Designing a minibinder for a bacterial leucine-rich repeat protein

The target, a bacterial leucine-rich repeat domain-containing protein: MSKLSKLKVAVVSALTLVNGCSTYTLSVNNQPLYDPDDKLYTGEIKNADLQGCINIAMKQQNVDTSTELTILSCANSEISALSEFTKFNQLRFLDVGNNKITDLRPLKQLRYLNGLNISNNNIQDISPLLDLPSLVTLNLLGNNEISCASVQQMTNKIKRGLVKPEQCVP

The starting design, a 65-residue minibinder: SLNLKAKVGVFDVVLKVGRKELPRAKRLVQNAIFILRNMEPSEKRDQLIRAYEEIVRQIERELAQ

The two are predicted to dock like this:
Amino acid sequence: MSKLSKLKVAVVSALTLVNGCSTYTLSVNNQPLYDPDDKLYTGEIKNADLQGCINIAMKQQNVDTSTELTILSCANSEISALSEFTKFNQLRFLDVGNNKITDLRPLKQLRYLNGLNISNNNIQDISPLLDLPSLVTLNLLGNNEISCASVQQMTNKIKRGLVKPEQCVP
Amino acid sequence: SLNLKAKVGVFDVVLKVGRKELPRAKRLVQNAIFILRNMEPSEKRDQLIRAYEEIVRQIERELAQ
């Protein structure tokens, strides 16, 4: 009794320690869209959530290389820098809401960008977005330090698709 | 671990997830919905969006427990 009880407790304890890091899988019609063992994108990406976002986007758009992506969504993914995004130069739509982004200068290379969600980040300077020739929709909500003068300048560029940060709405 | 499932139209969506990973999985499914909303409209696209939205609702119910 006590010897077997100790072994069961030890085995359970060892199993719980081994299972301390859980992963998840998402499949559609028995085809995986996200699996941590699926290595669709092998670039050096330090952020696991970003790797997952790229994998999903590639599978849903049926592309073999990440540079072919036209749509990428990586909201709520602990992203602080956009340097990894400069290679996605075919992007038309980008969602990076609810991250820790401060520097928008890398987005200047995304010349086809049509829609951008950067809500709930730490952005102050939106001037890099003035250089984006195709930008039609932009969500700035939840960026509390953007000047309303710069938002007004953006309204001259984006007539109908601008979601202003809270401090700039009457 | 949990098996969250949604069937809408031709789509059978399965999310296998531990409770500790529910917030990360919710973010992944929401990001997948964003991609679909920006793709060409179609009946199949709309069905898959609805299936994913059901998965998100199931995650939210689990997180509320």
């Amino acid at each position: 009794m006590s010897k077997l009880s100790k072994l069961k407790v030890a085995v359970v304890s060892a199993l719980t320690l081994v299972n301390g890091c859980s992963t998840y899988t998402l499949s559609v019609n028995n085809q995986p869209l996200y699996d941590p063992d699926d290595k669709l994108y092998t670039g050096e990406i330090k952020n696991a959530d970003l790797q997952g976002c790229i994998n999903i986007a590639m599978k849903q758009q049926n592309v073999d290389t990440s540079t072919e992506l036209t749509i990428l969504s990586c909201a709520n993914s602990e992203i602080s820098a956009l340097s990894e995004f400069t290679k996605f130069n075919q992007l038309r739509f980008l969602d990076v809401g609810n991250n820790k982004i401060t520097d928008l200068r890398p987005l200047k290379q995304l010349r086809y960008l049509n829609g951008l969600n950067i809500s709930n980040n730490n952005i102050q300077d939106i001037s890099p977005l003035l250089d984006l020739p195709s930008l039609v929709t932009l969500n700035l909500l939840g960026n509390n330090e953007i000047s309303c003068a710069s938002v007004q300048q953006m309204t001259n560029k984006i007539k109908r698709g601008l979601v202003k940060p809270e401090q700039c709405v009457p | 671990s949990l098996n969250l499932k949604a069937k809408v139209g031709v789509f059978d969506v399965v999310l296998k997830v531990g409770r500790k990973e529910l917030p990360r999985a919710k973010r992944l499914v929401q990001n997948a919905i964003f991609i679909l909303r920006n793709m060409e409209p179609s009946e199949k696209r709309d069905q898959l969006i609805r299936a994913y939205e059901e998965i998100v609702r199931q995650i939210e119910r689990e997180l509320a427990q």

The site has two parts. The binder's second strand pairs with the target along Thr25, Ser27 and Asn29. The binder's first helix lies across the target's Tyr24, Asp49, Ile56 and Gln60 and reaches a patch around Ile71, Ser73 and Phe93.

No binding has been measured, and every structure and outcome here is a computer prediction. Each variant is compared with the parent, the best design up to that point.

1. The binder's Ile35 rests against the target's Ala57 and Ile71. Would tyrosine in place of Ile35 bind better or worse than the parent? Far worse, by prediction, and the parent stays. The variant has no reliable binding pose, probably because the large ring cannot fit the space isoleucine occupies.

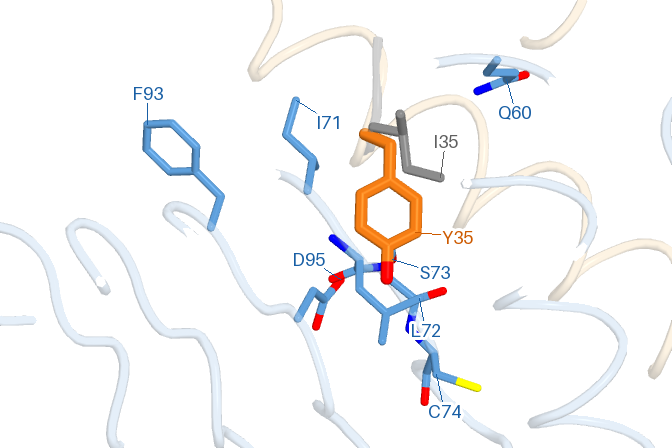
Tyrosine in place of Ile35, overlaid on the parent's pose near the target's Gln60, Ile71 and Phe93, with the old side chain gray, the new one orange and target residues blue. The close-ups each come from a single predicted structure, whose polar contacts are dashed; only those that persist from model to model count as bonds in the text.

2. The binder's Asn38, on the first helix, touches the target's Ile71 and Phe93. Does histidine in place of Asn38 help or hurt? It helps predicted binding, and this variant becomes the parent. Histidine touches the same two residues, so the contacts alone do not explain the gain, though a flat ring may cover these nonpolar side chains better than a small amide.

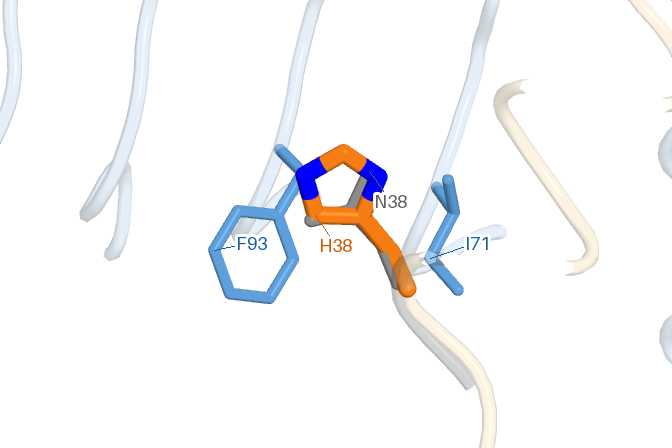
Histidine in place of Asn38, beside the target's Ile71 and Phe93.

3. The binder's Asn31 hydrogen-bonds to the target's Ser73 and Ala75, while Ile35 meets the target's Ala57, Gln61 and Ile71. Are glutamine in place of Asn31 and valine in place of Ile35 positive, negative or null for affinity? Positive, the prediction says, and both are carried forward. Gln31 keeps the bond to Ala75 and trades those to Ser73 for one to the target's Ser77. Val35 adds contact with the target's Gln60, and the binder's Phe34 gains the target's Leu72. The helix may sit more snugly, but this variant cannot apportion the credit.

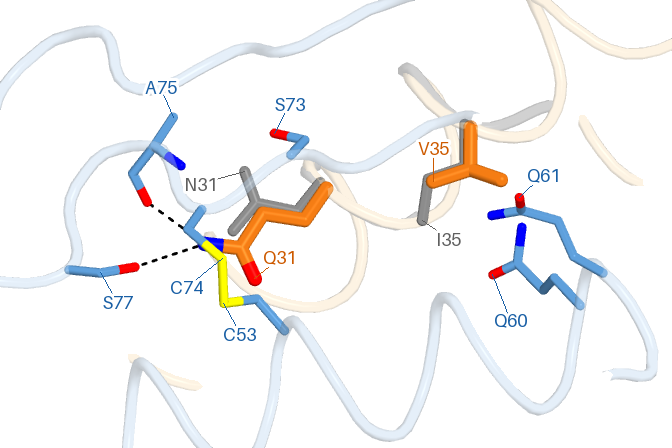
Glutamine in place of Asn31 and valine in place of Ile35, with the target's Gln60, Gln61, Ser73, Ala75 and Ser77.

4. The binder's Glu21 touches the target's Thr23, Arg24 lies on the target's Tyr24 and forms a salt bridge with its Asp49, and Gln31 bonds to its Ala75 and Ser77. How would a version with glutamine in place of Glu21, valine in place of Arg24 and leucine in place of Gln31 compare? Its predicted affinity is much lower, and the parent stands. No dependable pose emerges. Valine cannot form the salt bridge, nor leucine the side-chain hydrogen bonds, and either loss could contribute.

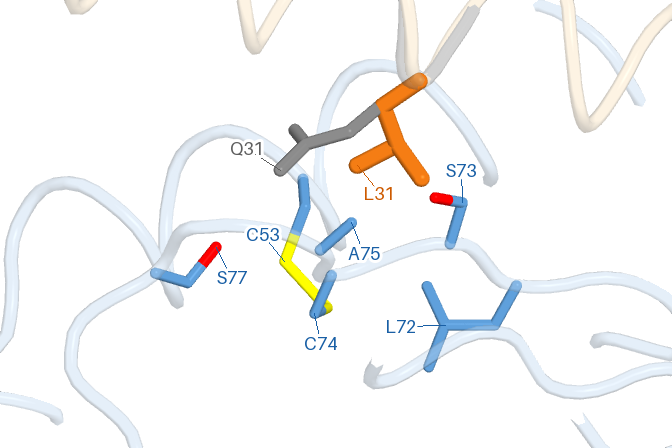
Leucine in place of Gln31, overlaid on the parent's pose near the target's Ser73, Ala75 and Ser77.

5. The binder's Leu15, on the pairing strand, nestles against the target's Tyr24 and Leu26. Would glutamine in place of Leu15 bind better or worse? Worse, according to the model, so leucine stays. Glutamine finds no lasting contact, the binder shifts, and its Val10, Phe11 and Asp12 lose contacts with the target's Val28 and Asn29. The nonpolar leucine seems to hold the strand in position.

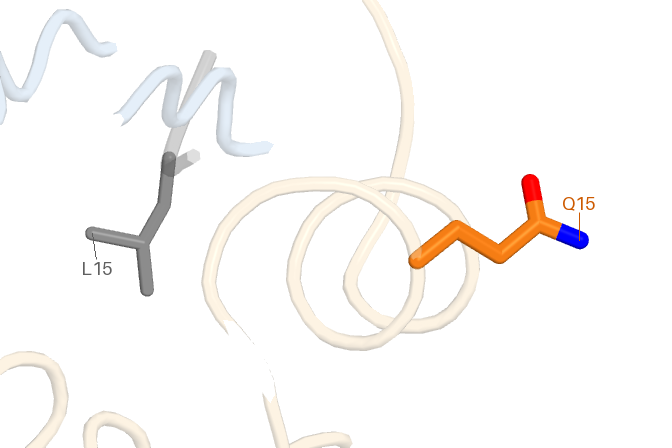
Glutamine in place of Leu15, with the parent overlaid on the new pose and no target residue near enough to draw.

6. The binder's Ala32 touches the target's Ile56, and its backbone bonds to the target's Gln60. Does valine in place of Ala32 help or hurt? Neither, in the prediction, and alanine is kept. Valine adds packing against the target's Leu33 and Gln60, but the binder's Val35 loses the target's Ala57 and its Tyr52 loses the target's Val28. The gains and losses may cancel.

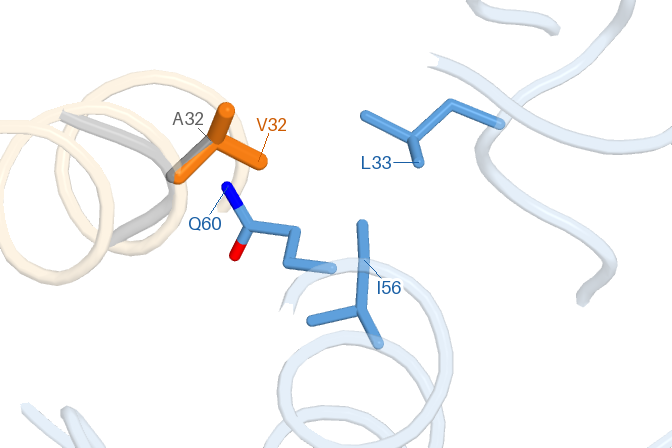
Valine in place of Ala32, with the parent overlaid on the new pose, near the target's Leu33, Ile56 and Gln60.

7. The binder's Lys16 pairs with the target's Thr25, backbone to backbone. Is aspartate in place of Lys16 positive, negative or null? Most likely null for predicted affinity, leaving the parent unchanged. The hydrogen bond survives the charge reversal, presumably because it does not involve the side chain.

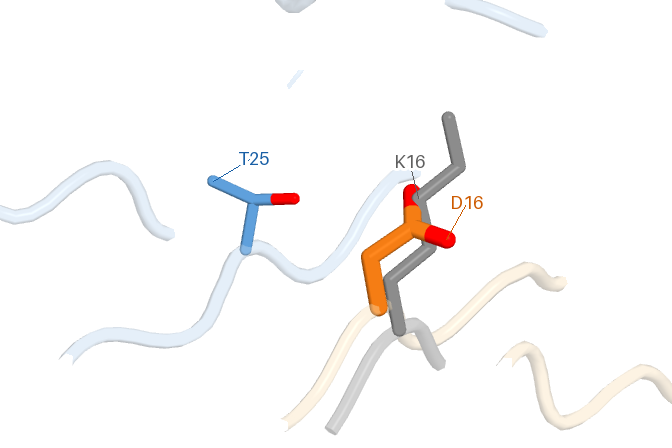
Aspartate in place of Lys16, beside the target's Thr25.

8. What if the only difference is glutamate in place of Lys16, at that same backbone pairing with the target's Thr25? Computed affinity is comparable, and lysine remains. The pairing holds, and the binder's Val35 loses the target's Ala57 at no evident cost. Charge appears to matter little at position 16.

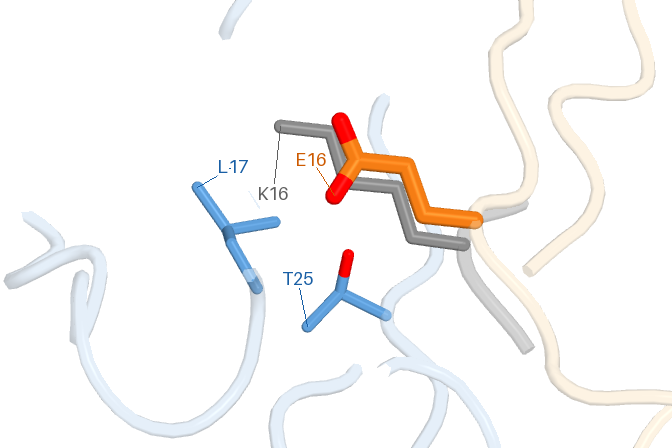
Glutamate in place of Lys16, with the target's Leu17 and Thr25.

9. The binder's Lys16 pairs with the target's Thr25, Glu21 touches the target's Thr23, and Tyr52, on the second helix, lies against the target's Leu26 and Val28. Would histidine in place of Lys16, serine in place of Glu21 and histidine in place of Tyr52 bind better or worse? Better, as modelled, and all three enter the parent. His16 keeps the pairing, Ser21 hydrogen-bonds to the backbone of the target's Ser22, and His52 only grazes the target. The binder's Val35 and Met39 lose the target's Ala57 and Gln60, respectively. The new serine bond is a plausible source of the gain, but it is not tested alone.

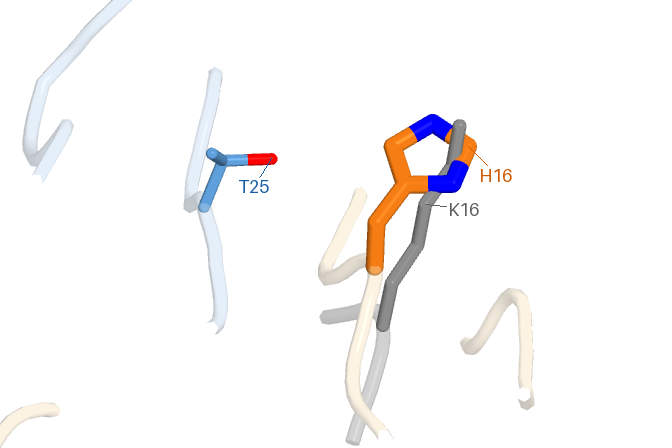
Histidine in place of Lys16, beside the target's Thr25.

10. The binder's Leu28 sits among the target's Tyr24, Tyr34, Gly52 and Ile56, and Gln31 bonds to the target's Ala75 and Ser77. Do tyrosine in place of Leu28 and asparagine in place of Gln31 help or hurt? They hurt predicted binding badly, and neither is kept. Tyr28 retains leucine's contacts and adds hydrogen bonds to the target's Ala48 and Asp49, while Asn31 bonds to the target's Ser73 and Ala75 but loses Ser77. Extra hydrogen bonds need not pay off, perhaps because the ring crowds its pocket or buries polar groups awkwardly.

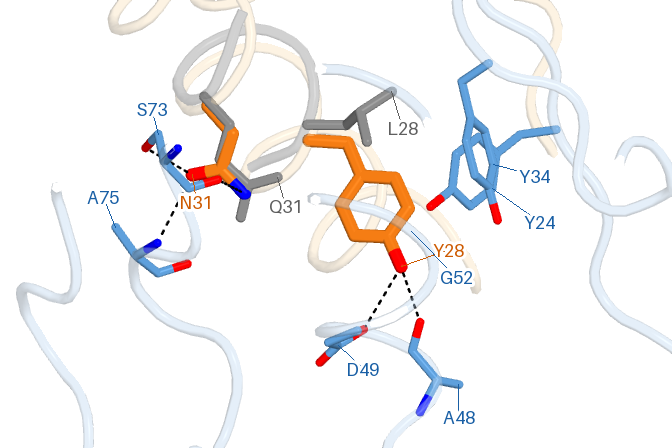
Tyrosine in place of Leu28 and asparagine in place of Gln31, with the target's Tyr24, Tyr34, Ala48, Asp49, Ser73 and Ala75.

11. Taken alone, is asparagine in place of Gln31, the binder's link to the target's Ala75 and Ser77, positive, negative or null? Negative for predicted affinity, so glutamine stays. The shorter amide bonds to the target's Ser73 and Ala75 but misses Ser77. The binder's Phe34 also loses the target's Leu72, although its Met39 regains the target's Gln60. Glutamine's reach seems to count, and the steeper drop in variant 10 suggests that Tyr28 carries a cost of its own.

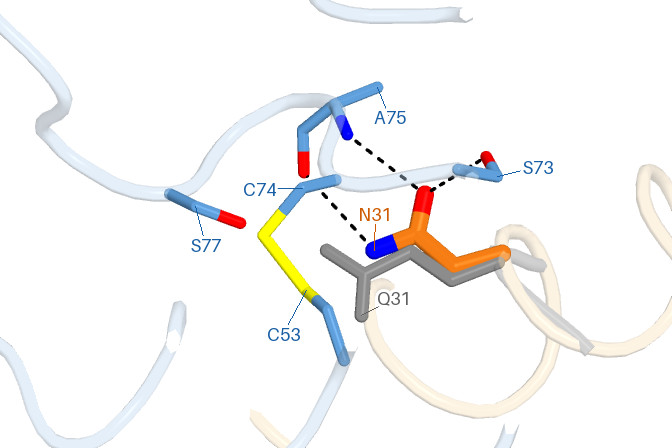
Asparagine in place of Gln31, with the target's Ser73, Cys74, Ala75 and Ser77.

12. The binder's Val13 brushes the target's strand, Leu15 rests on the target's Tyr24 and Leu26, and Phe34 covers the target's Ile71 to Ser73 and Phe93 to Asp95. How would a version with histidine in place of Val13, phenylalanine in place of Leu15 and tyrosine in place of Phe34 compare? Predicted affinity falls sharply, and the parent is retained. The model cannot place this variant with confidence. All three side chains grow, so crowding is plausible, but no single mutation can be blamed.

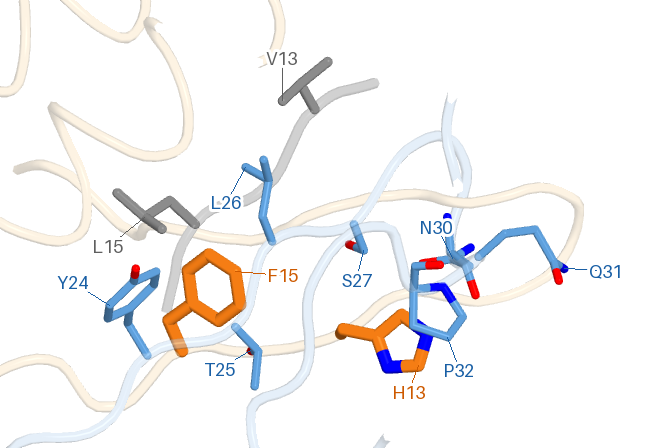
Phenylalanine in place of Leu15 and histidine in place of Val13, overlaid on the parent's pose along the target's Tyr24 to Ser27.

13. The binder's His16 makes the backbone bond to the target's Thr25. Would lysine in place of His16 bind better or worse? Neither: predicted binding is about the same, and histidine stays. The bond is again intact. The gain in variant 9 therefore probably comes from Ser21, His52 or both.

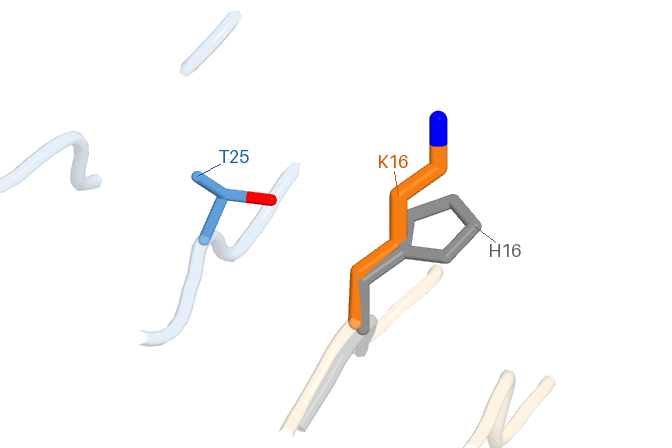
Lysine in place of His16, beside the target's Thr25.

14. The binder's Asp12 bonds through its backbone to the target's Asn29, Lys20 has no regular partner, and Leu48 touches the target's Val28. Do tyrosine in place of Asp12, isoleucine in place of Lys20 and valine in place of Leu48 help or hurt? They hurt greatly in the prediction, and all are dropped. The binder shifts. Ile20 reaches the target's Tyr24, but Val48 loses contact and Tyr12 merely leans on Asn29. The binder's Val10 also loses its bond to Asn29, and Val17 leaves Tyr24. Disrupted strand pairing probably outweighs the new packing, whichever mutation causes it.

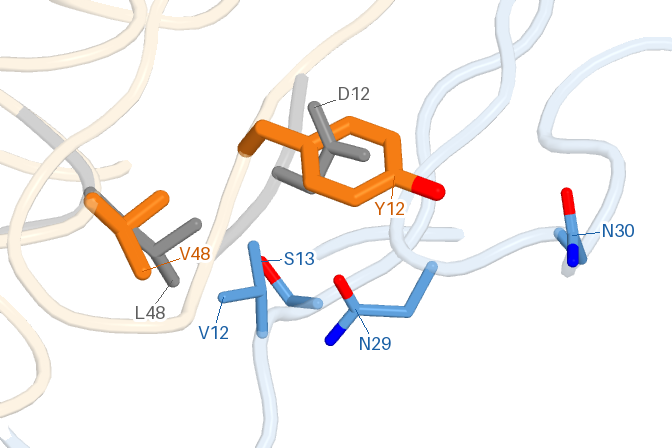
Tyrosine in place of Asp12 and valine in place of Leu48, with the parent overlaid on the new pose, near the target's Asn29 and Asn30.

15. The binder's Asp12 pairs with the target's Asn29, while Arg27 forms a salt bridge with the target's Asp49 and bonds to its Asn76. Are threonine in place of Asp12 and threonine in place of Arg27 positive, negative or null? Null, by prediction, so the parent stands. Thr12 preserves the backbone bonds, Thr27 still bonds to Asn76, and the binder's Ser21 gains the target's Tyr24. The lost salt bridge seems dispensable, perhaps because the binder's Arg24 remains to pair with Asp49.

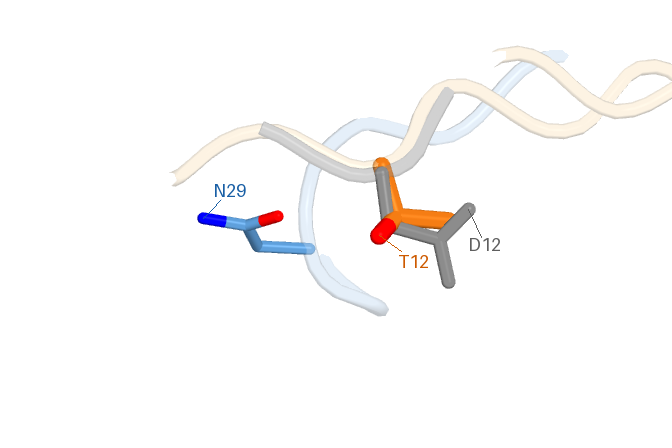
Threonine in place of Asp12, beside the target's Asn29.

16. The binder's Phe11 and Leu48 both touch the target's Val28, and Arg24 engages the target's Tyr24 and Asp49. How would a version with leucine in place of Phe11, asparagine in place of Arg24 and phenylalanine in place of Leu48 compare? Its computed affinity is lower, and it is set aside. Leu11 and Phe48 still meet Val28, and Asn24 still touches Tyr24, but its salt bridge is gone. That loss is a likely cause, though the other two mutations may contribute.

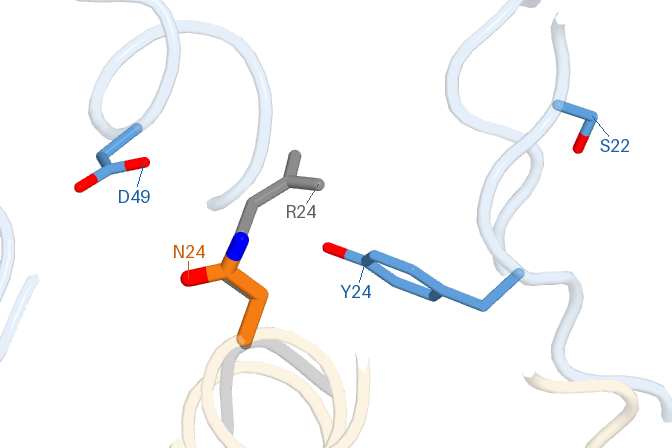
Asparagine in place of Arg24, with the target's Ser22, Tyr24 and Asp49.

The best design overall is variant 9, which differs from the start by His16, Ser21, Gln31, Val35, His38 and His52. It is predicted to bind far better than the starting design, with a confidently modelled interface.

Its sequence: SLNLKAKVGVFDVVLHVGRKSLPRAKRLVQQAIFVLRHMEPSEKRDQLIRAHEEIVRQIERELAQ

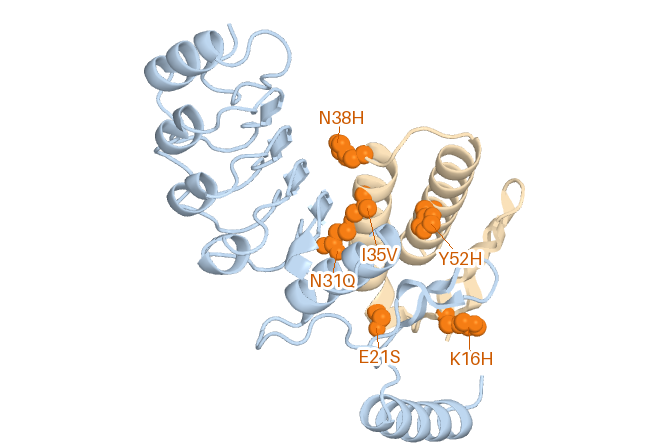
The final complex, with the target pale blue, the binder pale orange and the side chains that differ from the start as orange spheres.

What does this target want from a binder? The predictions favor a strand whose backbone pairs with the target's Thr25, Ser27 and Asn29, anchored by the binder's nonpolar Leu15 against the target's Tyr24 and Leu26. Binder position 16 tolerates either charge, and position 12 appears to accept threonine.

On the first helix, they favor leucine at 28 in the pocket beside the target's Ile56, glutamine at 31 to reach the target's Ala75 and Ser77, a compact nonpolar residue at 35, and histidine at 38 against the target's Ile71 and Phe93. The binder's Phe34 makes broad contact there, and its Arg24 pairs with the target's Asp49. Both look worth keeping, as do Ser21 and His52, though none is tested alone.

The predictions argue against tyrosine at binder position 35 and probably at 28, glutamine at 15, the shorter asparagine at 31, and mutations that pull the strand away from the target's Asn29.